Target, a bacterial pyridoxamine 5'-phosphate oxidase N-terminal domain-containing protein: MSQMIPESHKDLLEKPAFGNLGTLMTDGSPQVTPVWVDYDGKFVRFNSAKGRVKDKNVRRDPRVSISLQDPANPYRYLEVRGRVVEITEKGADDHINKLSQKYLGKLVYPFRQPGEVRVTYKIEPQKVSSMG

Starting minibinder: MSELEKLMEEFKKEMKEKGPKTKSEVFDALEEVAKKYGIDLEKYPIAIFDFRNEKGERVLLLAVSDGDKVASARFVV

Backbone model:
Amino acid sequence: MSQMIPESHKDLLEKPAFGNLGTLMTDGSPQVTPVWVDYDGKFVRFNSAKGRVKDKNVRRDPRVSISLQDPANPYRYLEVRGRVVEITEKGADDHINKLSQKYLGKLVYPFRQPGEVRVTYKIEPQKVSSMG
Amino acid sequence: MSELEKLMEEFKKEMKEKGPKTKSEVFDALEEVAKKYGIDLEKYPIAIFDFRNEKGERVLLLAVSDGDKVASARFVV
Repeated sequence: MSQMIPESHKDLLEKPAFGNLGTLMTDGSPQVTPVWVDYDGKFVRFNSAKGRVKDKNVRRDPRVSISLQDPANPYRYLEVRGRVVEITEKGADDHINKLSQKYLGKLVYPFRQPGEVRVTYKIEPQKVSSMG
Repeated sequence: MSELEKLMEEFKKEMKEKGPKTKSEVFDALEEVAKKYGIDLEKYPIAIFDFRNEKGERVLLLAVSDGDKVASARFVV
């Protein structure tokens, strides 16, 4: 069942803070990597290329966590634990360009490689905690 | 000195007397420095913040990560 993001910390999903995304490797060990994120009012979303480790991890096991720390206050953070409930290529190019605008100020994502397939992942929040 | 540390040191030198006014200008300058030194920016997560500080000044803050460290540069607009 989805949990609401507290109003007090929604700004951490709106500003270009890194999302420290936790996924599960084949052996069950955690991997944590920074990703660009946004929030559509229901889902926390990230974007990656098909075939990367995080892509393989969430397709195998959709359980994820994401932590966003306030860059101005290291003791202020938002943590979302949840599941990836949608993995889609549809609209993923527009989505990475939107993230590029948010994080870099560039209308078009500048690091696209030939043959790269972008993927959008939607995280349904299940447990939400915050500090600060 | 790590590649990230070299990138940011050279970036700050190049930007010492420049006044970027947008996120895009900050990114373009970083990209230009990275190209000059043969550094592939794609492998470093990058975030640029545009906000007002407690004094009401507009600030552009560049953060670049290599997975171990975050290096930053700050511009008051």

Every structure and binding effect described here was predicted by computation, and none was measured.

## Design 1

Pro45Glu and Ile46Leu altered the binder's first strand. Pro45 had rested against target Phe18 and Pro34, while Ile46 touched Leu104 and hydrogen-bonded through its backbone to Trp36.

The predicted effect was strongly negative. Both positions kept their contacts and Leu46 reached target Phe111, but binder Lys23 lost Leu104. Placing glutamate's charge against nonpolar residues may have been costly.

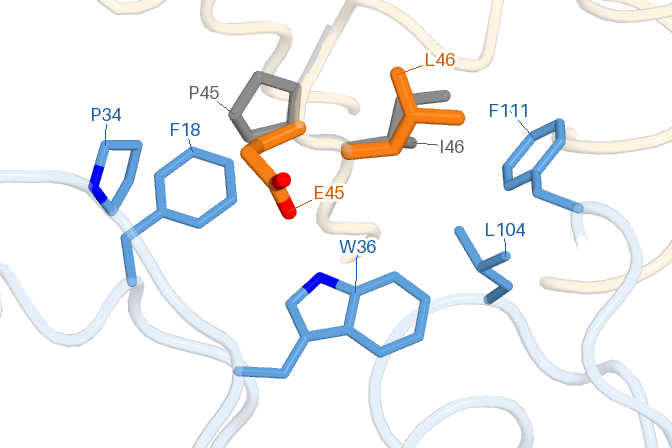
Pro45Glu and Ile46Leu near Phe18, Pro34, Trp36, Leu104 and Phe111, with old side chains gray, new ones orange and target residues blue. Each close-up shows one of several predicted models, with close polar atoms joined by dashes; the text goes by what most predictions agree on, which may be fewer bonds.

## Design 2

Glu42His was paired with Ile48Ala. The binder's loop residue Glu42 had touched target Phe111 and hydrogen-bonded to Gln113, close to the like-charged Glu116. Strand residue Ile48 had contacted Leu104 and formed a backbone hydrogen bond with Tyr103.

This design badly underperformed in silico, yielding no reliable binding pose. Trimming Ile48 may have removed support for the backbone pairing, though His42 could also have contributed.

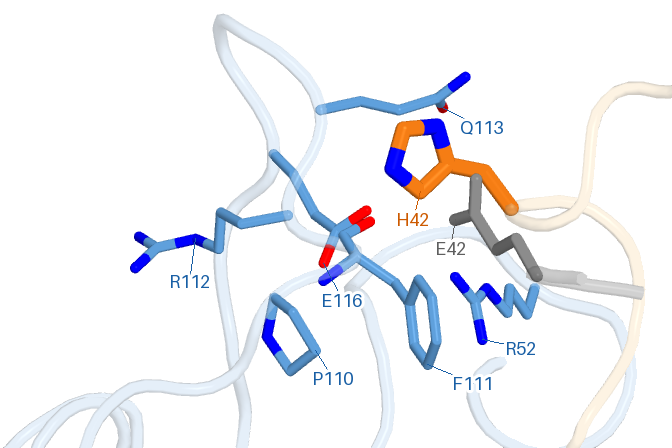
Glu42His beside target Phe111, Gln113 and Glu116.

## Design 3

Ile46Glu and Phe49Met changed the strand residue beside target Trp36 and Leu104 and the ring lying against target Pro16, Ala17 and Pro71.

The pair was predicted to be highly deleterious, and the binder could not be placed with confidence. A charge in Ile46's hydrophobic surroundings seemed a likelier cause than the nonpolar methionine.

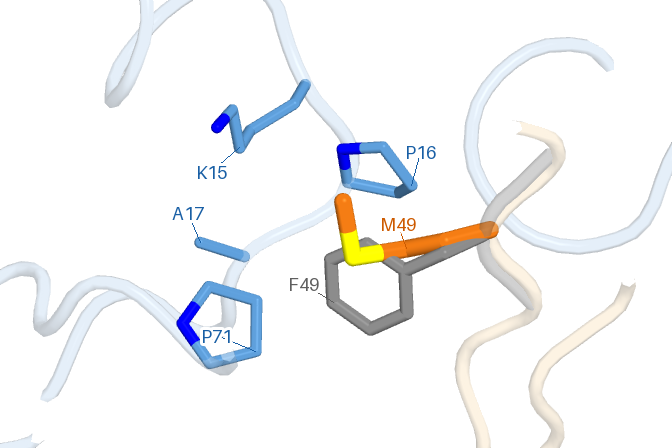
Phe49Met near target Lys15, Pro16, Ala17 and Pro71, with the variant laid onto the parent's pose.

## Design 4

Ile46Val and Ile48Val each removed a carbon from a binder side chain touching target Leu104.

Affinity was expected to fall sharply. The backbone hydrogen bonds survived, but Val48 no longer reached Leu104. Binder Lys23 also lost Leu104, and Ser24 lost its hydrogen bond to target Lys106, suggesting that less bulk in the strand unsettled the neighboring helix.

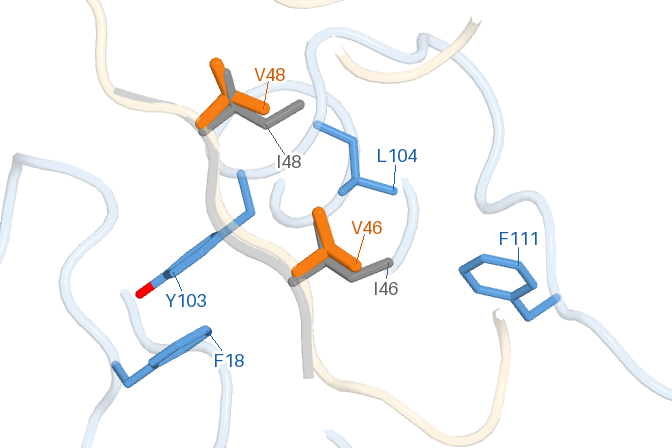
Ile46Val and Ile48Val near target Tyr103, Leu104 and Phe111.

## Design 5

Pro45Met and Phe49Ala replaced the binder proline facing target Phe18 and Pro34 and the ring covering target Pro16, Ala17 and Pro71.

The design outperformed the parent sequence in silico and replaced it. Met45 added target Val35 and Trp36 to proline's contacts, while Ala49 kept only Pro71. Binder Ile46 gained Phe111 and Phe51 gained Ala72, although Lys23 slipped from Leu104 and Gly105. Methionine's longer nonpolar reach plausibly helped, but neither mutation was tested alone.

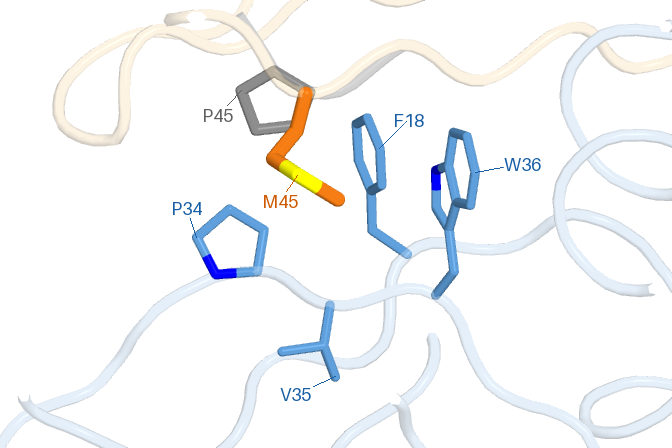
Pro45Met against target Phe18, Pro34, Val35 and Trp36.

## Design 6

Ala47Leu and Ala49Pro both fell in the binder's first strand, where Ala47 had sat against target Phe18 and Tyr103, and Ala49 against Pro71.

A large negative effect was predicted, with no trustworthy pose. Proline lacks a backbone NH and fits strands poorly, so it may have distorted the segment that paired with the target.

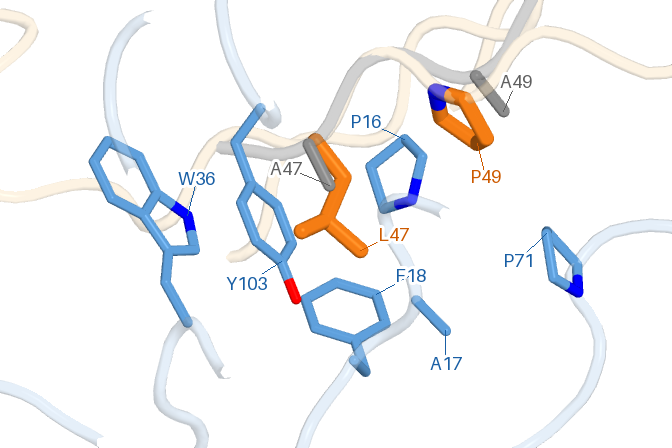
Ala47Leu and Ala49Pro near target Pro16, Phe18, Pro71 and Tyr103.

## Design 7

Glu42Ser shortened the binder loop residue near target Phe111, Gln113 and Glu116. Phe51Tyr added a hydroxyl to the strand residue touching target Ala72.

The combination was predicted to be beneficial and became the parent sequence. Ser42 kept Phe111 but gave up Gln113, and Tyr51 still touched Ala72. Relief of repulsion from Glu116 may have outweighed the lost hydrogen bond, though tyrosine's share was unresolved.

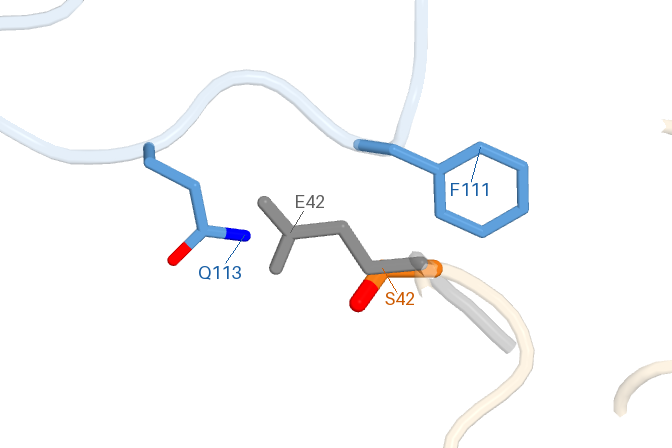
Glu42Ser beside target Phe111 and Gln113.

## Design 8

Lys23Ile and Phe27Leu changed the binder's second helix. Lys23 had hydrogen-bonded to the backbone of target Lys102, and Phe27 had nestled among Leu104, Lys106, Pro110 and Phe111.

These mutations were expected to reduce affinity greatly, and no dependable complex emerged. Isoleucine cannot donate a side-chain hydrogen bond and leucine lacks phenylalanine's broad face, so either loss could have mattered.

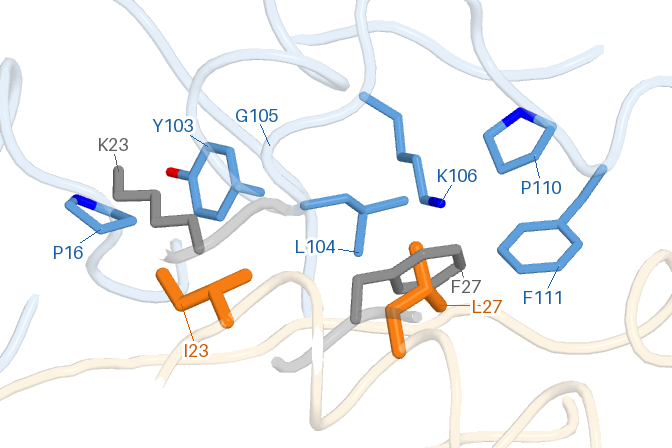
Lys23Ile and Phe27Leu near target Leu104, Lys106, Pro110 and Phe111.

## Design 9

Ile46Ala and Ala47Leu shifted bulk along the binder strand. Ile46's side chain had touched target Leu104 and Phe111, and Ala47 had touched Phe18 and Tyr103.

The predicted effect was neutral, so the parent sequence stayed. Ala46 retained only the backbone bond to Trp36, whereas Leu47 added target Pro16, Ala17 and Pro71. Gain and loss may have cancelled. Leucine's acceptance here also pointed to Pro49 as the problem in design 6.

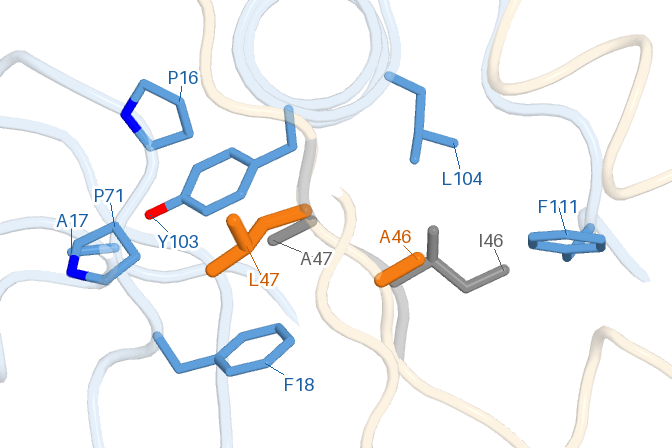
Ile46Ala and Ala47Leu near target Phe18, Pro71, Tyr103, Leu104 and Phe111.

## Design 10

Phe27Leu returned, this time with Ala47Asp. The binder's Phe27 had spanned target Leu104, Lys106, Pro110 and Phe111, while Ala47 faced Phe18 and Tyr103.

In silico, the design fell far below the parent sequence and had no credible pose. Burying aspartate against aromatic rings was probably unfavorable, but Leu27 had now twice accompanied a lost pose, leaving both under suspicion.

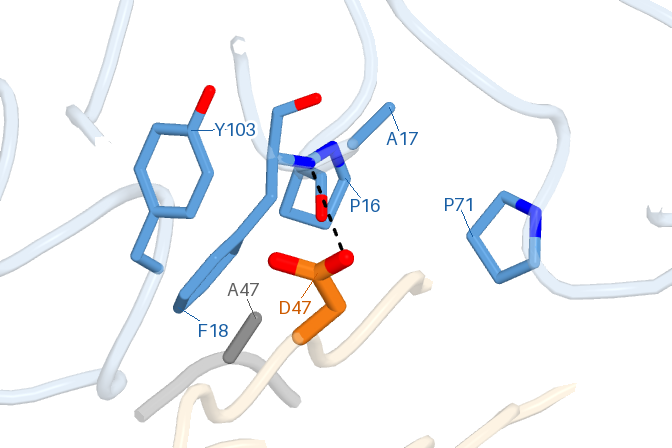
Ala47Asp beside target Phe18, Pro71 and Tyr103.

## Design 11

Ile46Val shortened the binder side chain touching target Leu104 and Phe111. Ala49Leu enlarged one that had only grazed target Pro16 and Pro71.

Affinity was expected to remain about the same, and neither mutation was kept. Val46 lost Phe111 but held Leu104 and the Trp36 bond, while Leu49 settled against both prolines. Unless Leu49 masked a large cost, Ile48Val was the likelier liability in design 4.

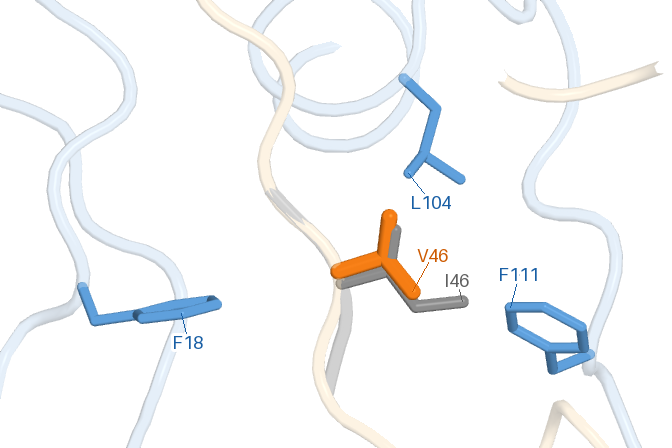
Ile46Val near target Phe18, Leu104 and Phe111.

## Design 12

Phe27Trp enlarged the binder ring among target Leu104, Lys106, Pro110 and Phe111. Ile48Val trimmed the strand residue bonded to target Tyr103 and touching Leu104.

The prediction was strongly deleterious. Trp27 retained the same partners, whereas Val48 kept the backbone bond but again lost Leu104. The repeat implicated valine, although it did not show that tryptophan was harmless.

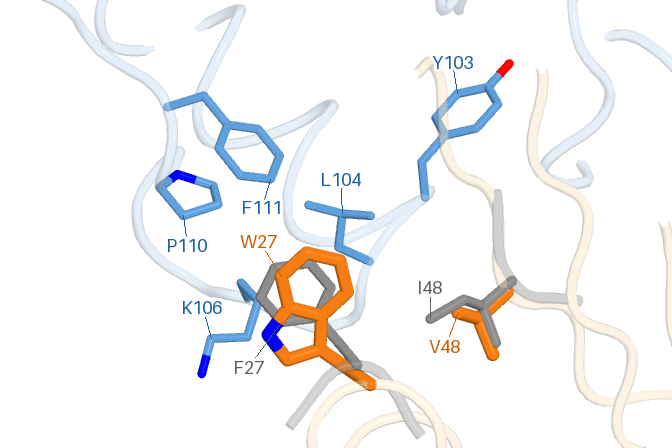
Phe27Trp and Ile48Val near target Tyr103, Leu104, Lys106, Pro110 and Phe111.

## Design 13

Lys23Arg and Ser42Arg put arginines into the binder's helix and loop. Lys23 had bonded to the backbone of target Lys102, and Ser42 had touched Phe111.

This design underperformed in silico. Arg23 bonded to the backbones of both Gln101 and Lys102, and Arg42 restored the Gln113 bond, but binder Ile48 lost target Leu104. The added hydrogen bonds perhaps failed to repay the cost of immobilizing and desolvating long, charged side chains.

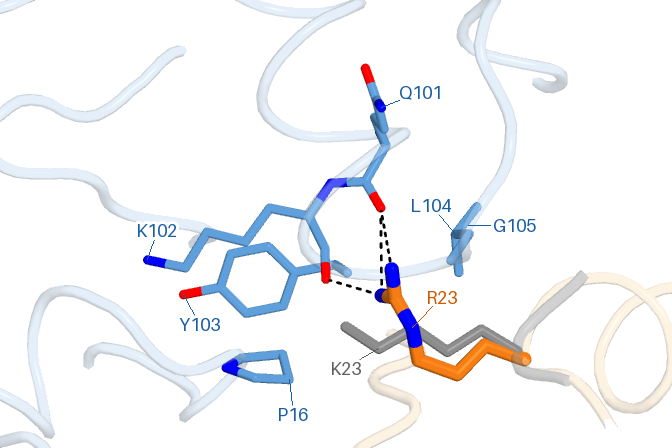
Lys23Arg beside target Gln101, Lys102 and Tyr103.

## Design 14

Ile46Pro and Ala47Gln altered adjacent binder strand residues. Ile46 had engaged target Trp36, Leu104 and Phe111, and Ala47 had met Phe18 and Tyr103.

A steep reduction in affinity was predicted. Both positions kept their partners, and Gln47 added Trp36. Around target Phe18, binder Met45 and Ser65 lost contact as Leu61 and Ala63 gained it. Strain from proline, or a polar amide among aromatic rings, could have disturbed the fit.

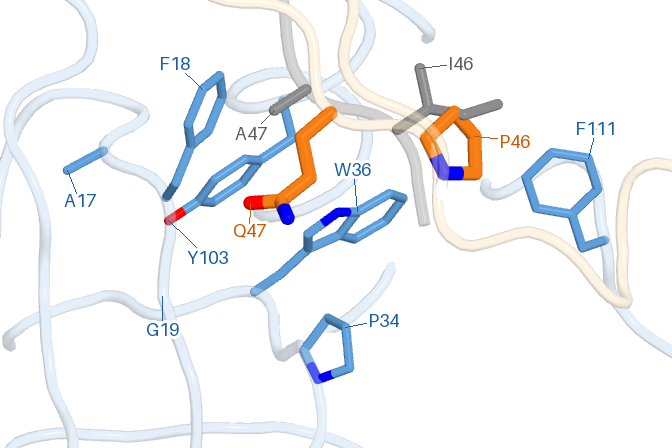
Ile46Pro and Ala47Gln near target Phe18, Trp36, Tyr103 and Phe111.

## Design 15

Ser24Ala changed a binder helix residue that had by then only brushed target Leu104, Gly105 and Lys106. Ala63Met lengthened a second-strand residue at the very edge of contact with target Phe18.

The pair was expected to enhance affinity and was carried forward. Ala24 remained peripheral, while Met63 lay against Phe18 and Pro71, and binder Ala49 regained Pro71. Better hydrophobic filling was the likely reason, though alanine may also have stabilized the helix.

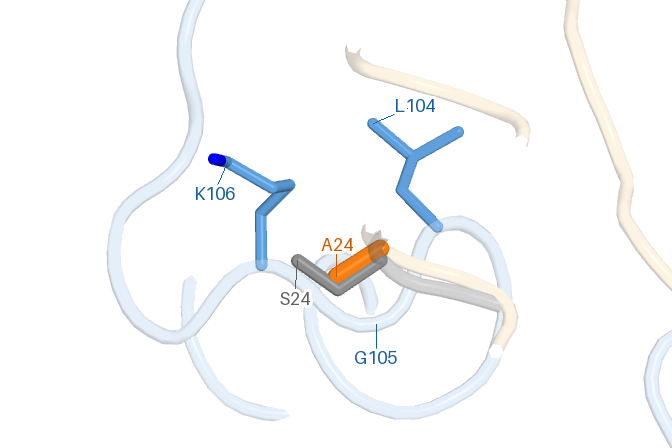
Ser24Ala near target Leu104, Gly105 and Lys106.

## Design 16

Ala49Glu and Leu61Met replaced residues on the binder's first and second strands, both touching target Pro71.

The mutations were predicted to be neutral and were not retained. Glu49 left Pro71 for Pro16 and formed a salt bridge with target Lys15. Met61 kept Pro71, but binder Tyr51 lost Ala72. The salt bridge may simply have offset the lost packing.

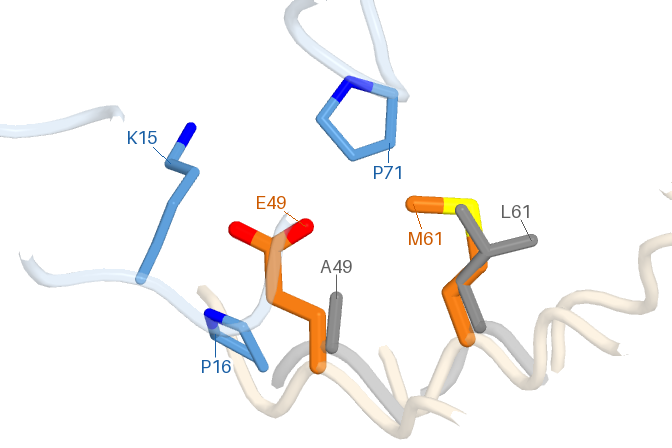
Ala49Glu and Leu61Met near target Lys15, Pro16 and Pro71.

## Design 17

Leu41Glu placed a charge on the binder loop residue touching target Phe111. Ala49Trp put a large ring where alanine had met target Pro71.

The predicted effect was negative. Trp49 spread over target Lys15, Pro16, Ala17 and Pro71 and hydrogen-bonded to the Pro16 backbone. Glu41 stayed against Phe111, where a carboxylate probably suited the aromatic face less well than leucine, although tryptophan's bulk could also have hurt.

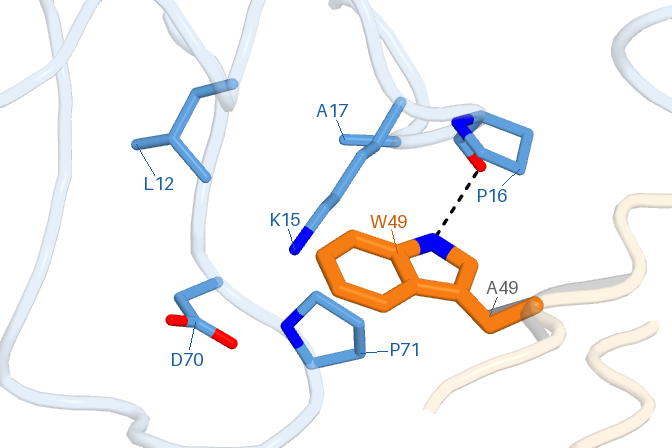
Ala49Trp beside target Lys15, Pro16, Ala17 and Pro71.

## Design 18

Ile48Thr and Ala49Lys made neighboring binder strand residues polar. Ile48 had paired with the backbone of target Tyr103, and Ala49 had touched Pro71.

The design trailed the parent sequence by a wide margin in silico. Thr48 added a hydrogen bond to Tyr103's backbone, but Lys49 lay against Pro16 near the like-charged target Lys15. Binder Tyr51 and Leu61 lost Ala72 and Pro71, respectively. Both repulsion and reduced hydrophobic bulk at position 48 were plausible causes.

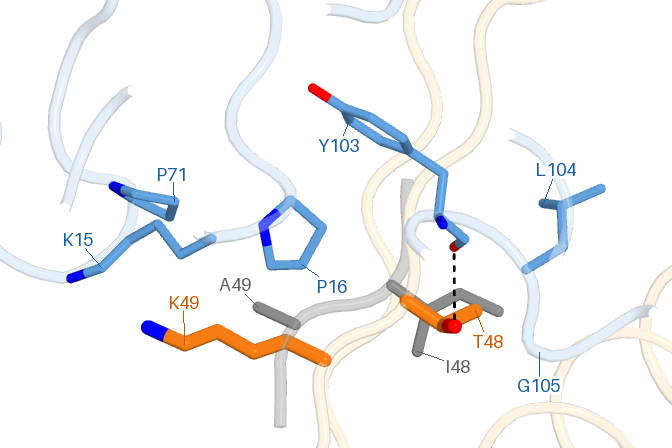
Ile48Thr and Ala49Lys near target Lys15, Pro16, Pro71 and Tyr103.

## Design 19

Phe27Ile replaced the binder ring among target Leu104, Lys106, Pro110 and Phe111, while Ser42Gly removed a loop side chain touching Phe111.

The pair was predicted to be severely deleterious. Ile27 reached only Lys106, and Gly42 scarcely met Phe111. A new salt bridge from binder Glu31 to Lys106 apparently could not make up for uncovering this hydrophobic patch.

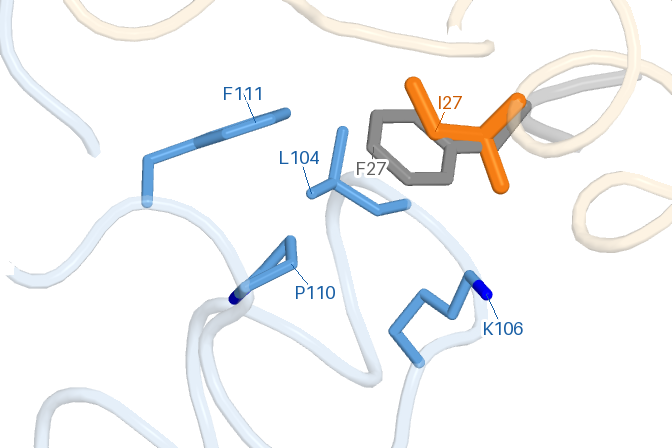
Phe27Ile near target Leu104, Lys106, Pro110 and Phe111.

## What the predictions favored

Design 15 was the best overall, carrying Ser24Ala, Glu42Ser, Pro45Met, Phe49Ala, Phe51Tyr and Ala63Met. It far outperformed the starting minibinder in silico, and its interface was modelled with confidence.

Final sequence: MSELEKLMEEFKKEMKEKGPKTKAEVFDALEEVAKKYGIDLSKYMIAIADYRNEKGERVLLLMVSDGDKVASARFVV

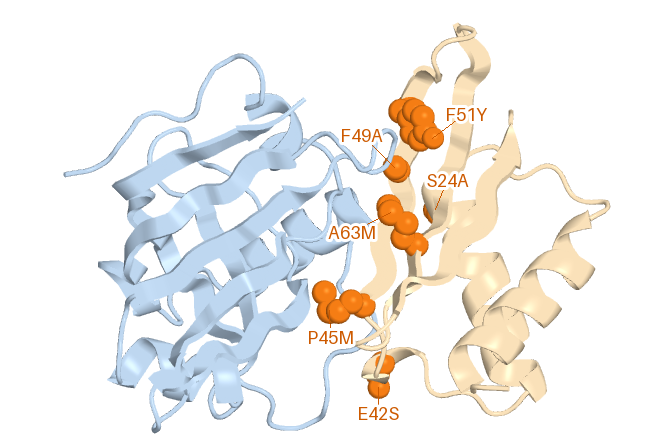
The final complex, with the target pale blue, the binder pale orange and side chains that differ from the start as orange spheres.

Because mutations came in pairs, preferences at individual positions remained inferences. The predictions favored a binder strand anchored by backbone hydrogen bonds from position 46 to target Trp36 and from position 48 to Tyr103. Every design replacing Ile48 with something smaller fared much worse, as did every design replacing Phe27, whose ring covered target Leu104, Lys106, Pro110 and Phe111. Nearby, the best design retained binder Lys23, bonded to the Lys102 backbone, and Asp28, salt-bridged to Lys106.

Around target Phe18 and Pro71, the predictions favored nonpolar binder side chains: methionine at 45 and 63, and alanine or possibly leucine at 47. Beside target Phe111, they favored leucine at 41, a hydrophobic residue at 46 and a small, uncharged serine at 42. Binder position 49 was more permissive, with alanine sufficient and leucine or glutamate appearing in neutral designs.

The predictions argued against proline at binder positions 46 and 49, acidic residues at 41, 45, 46 and 47, and like charges near target Lys15 or Glu116. Extra hydrogen bonds and salt bridges brought no predicted gain when hydrophobic packing was given up alongside them.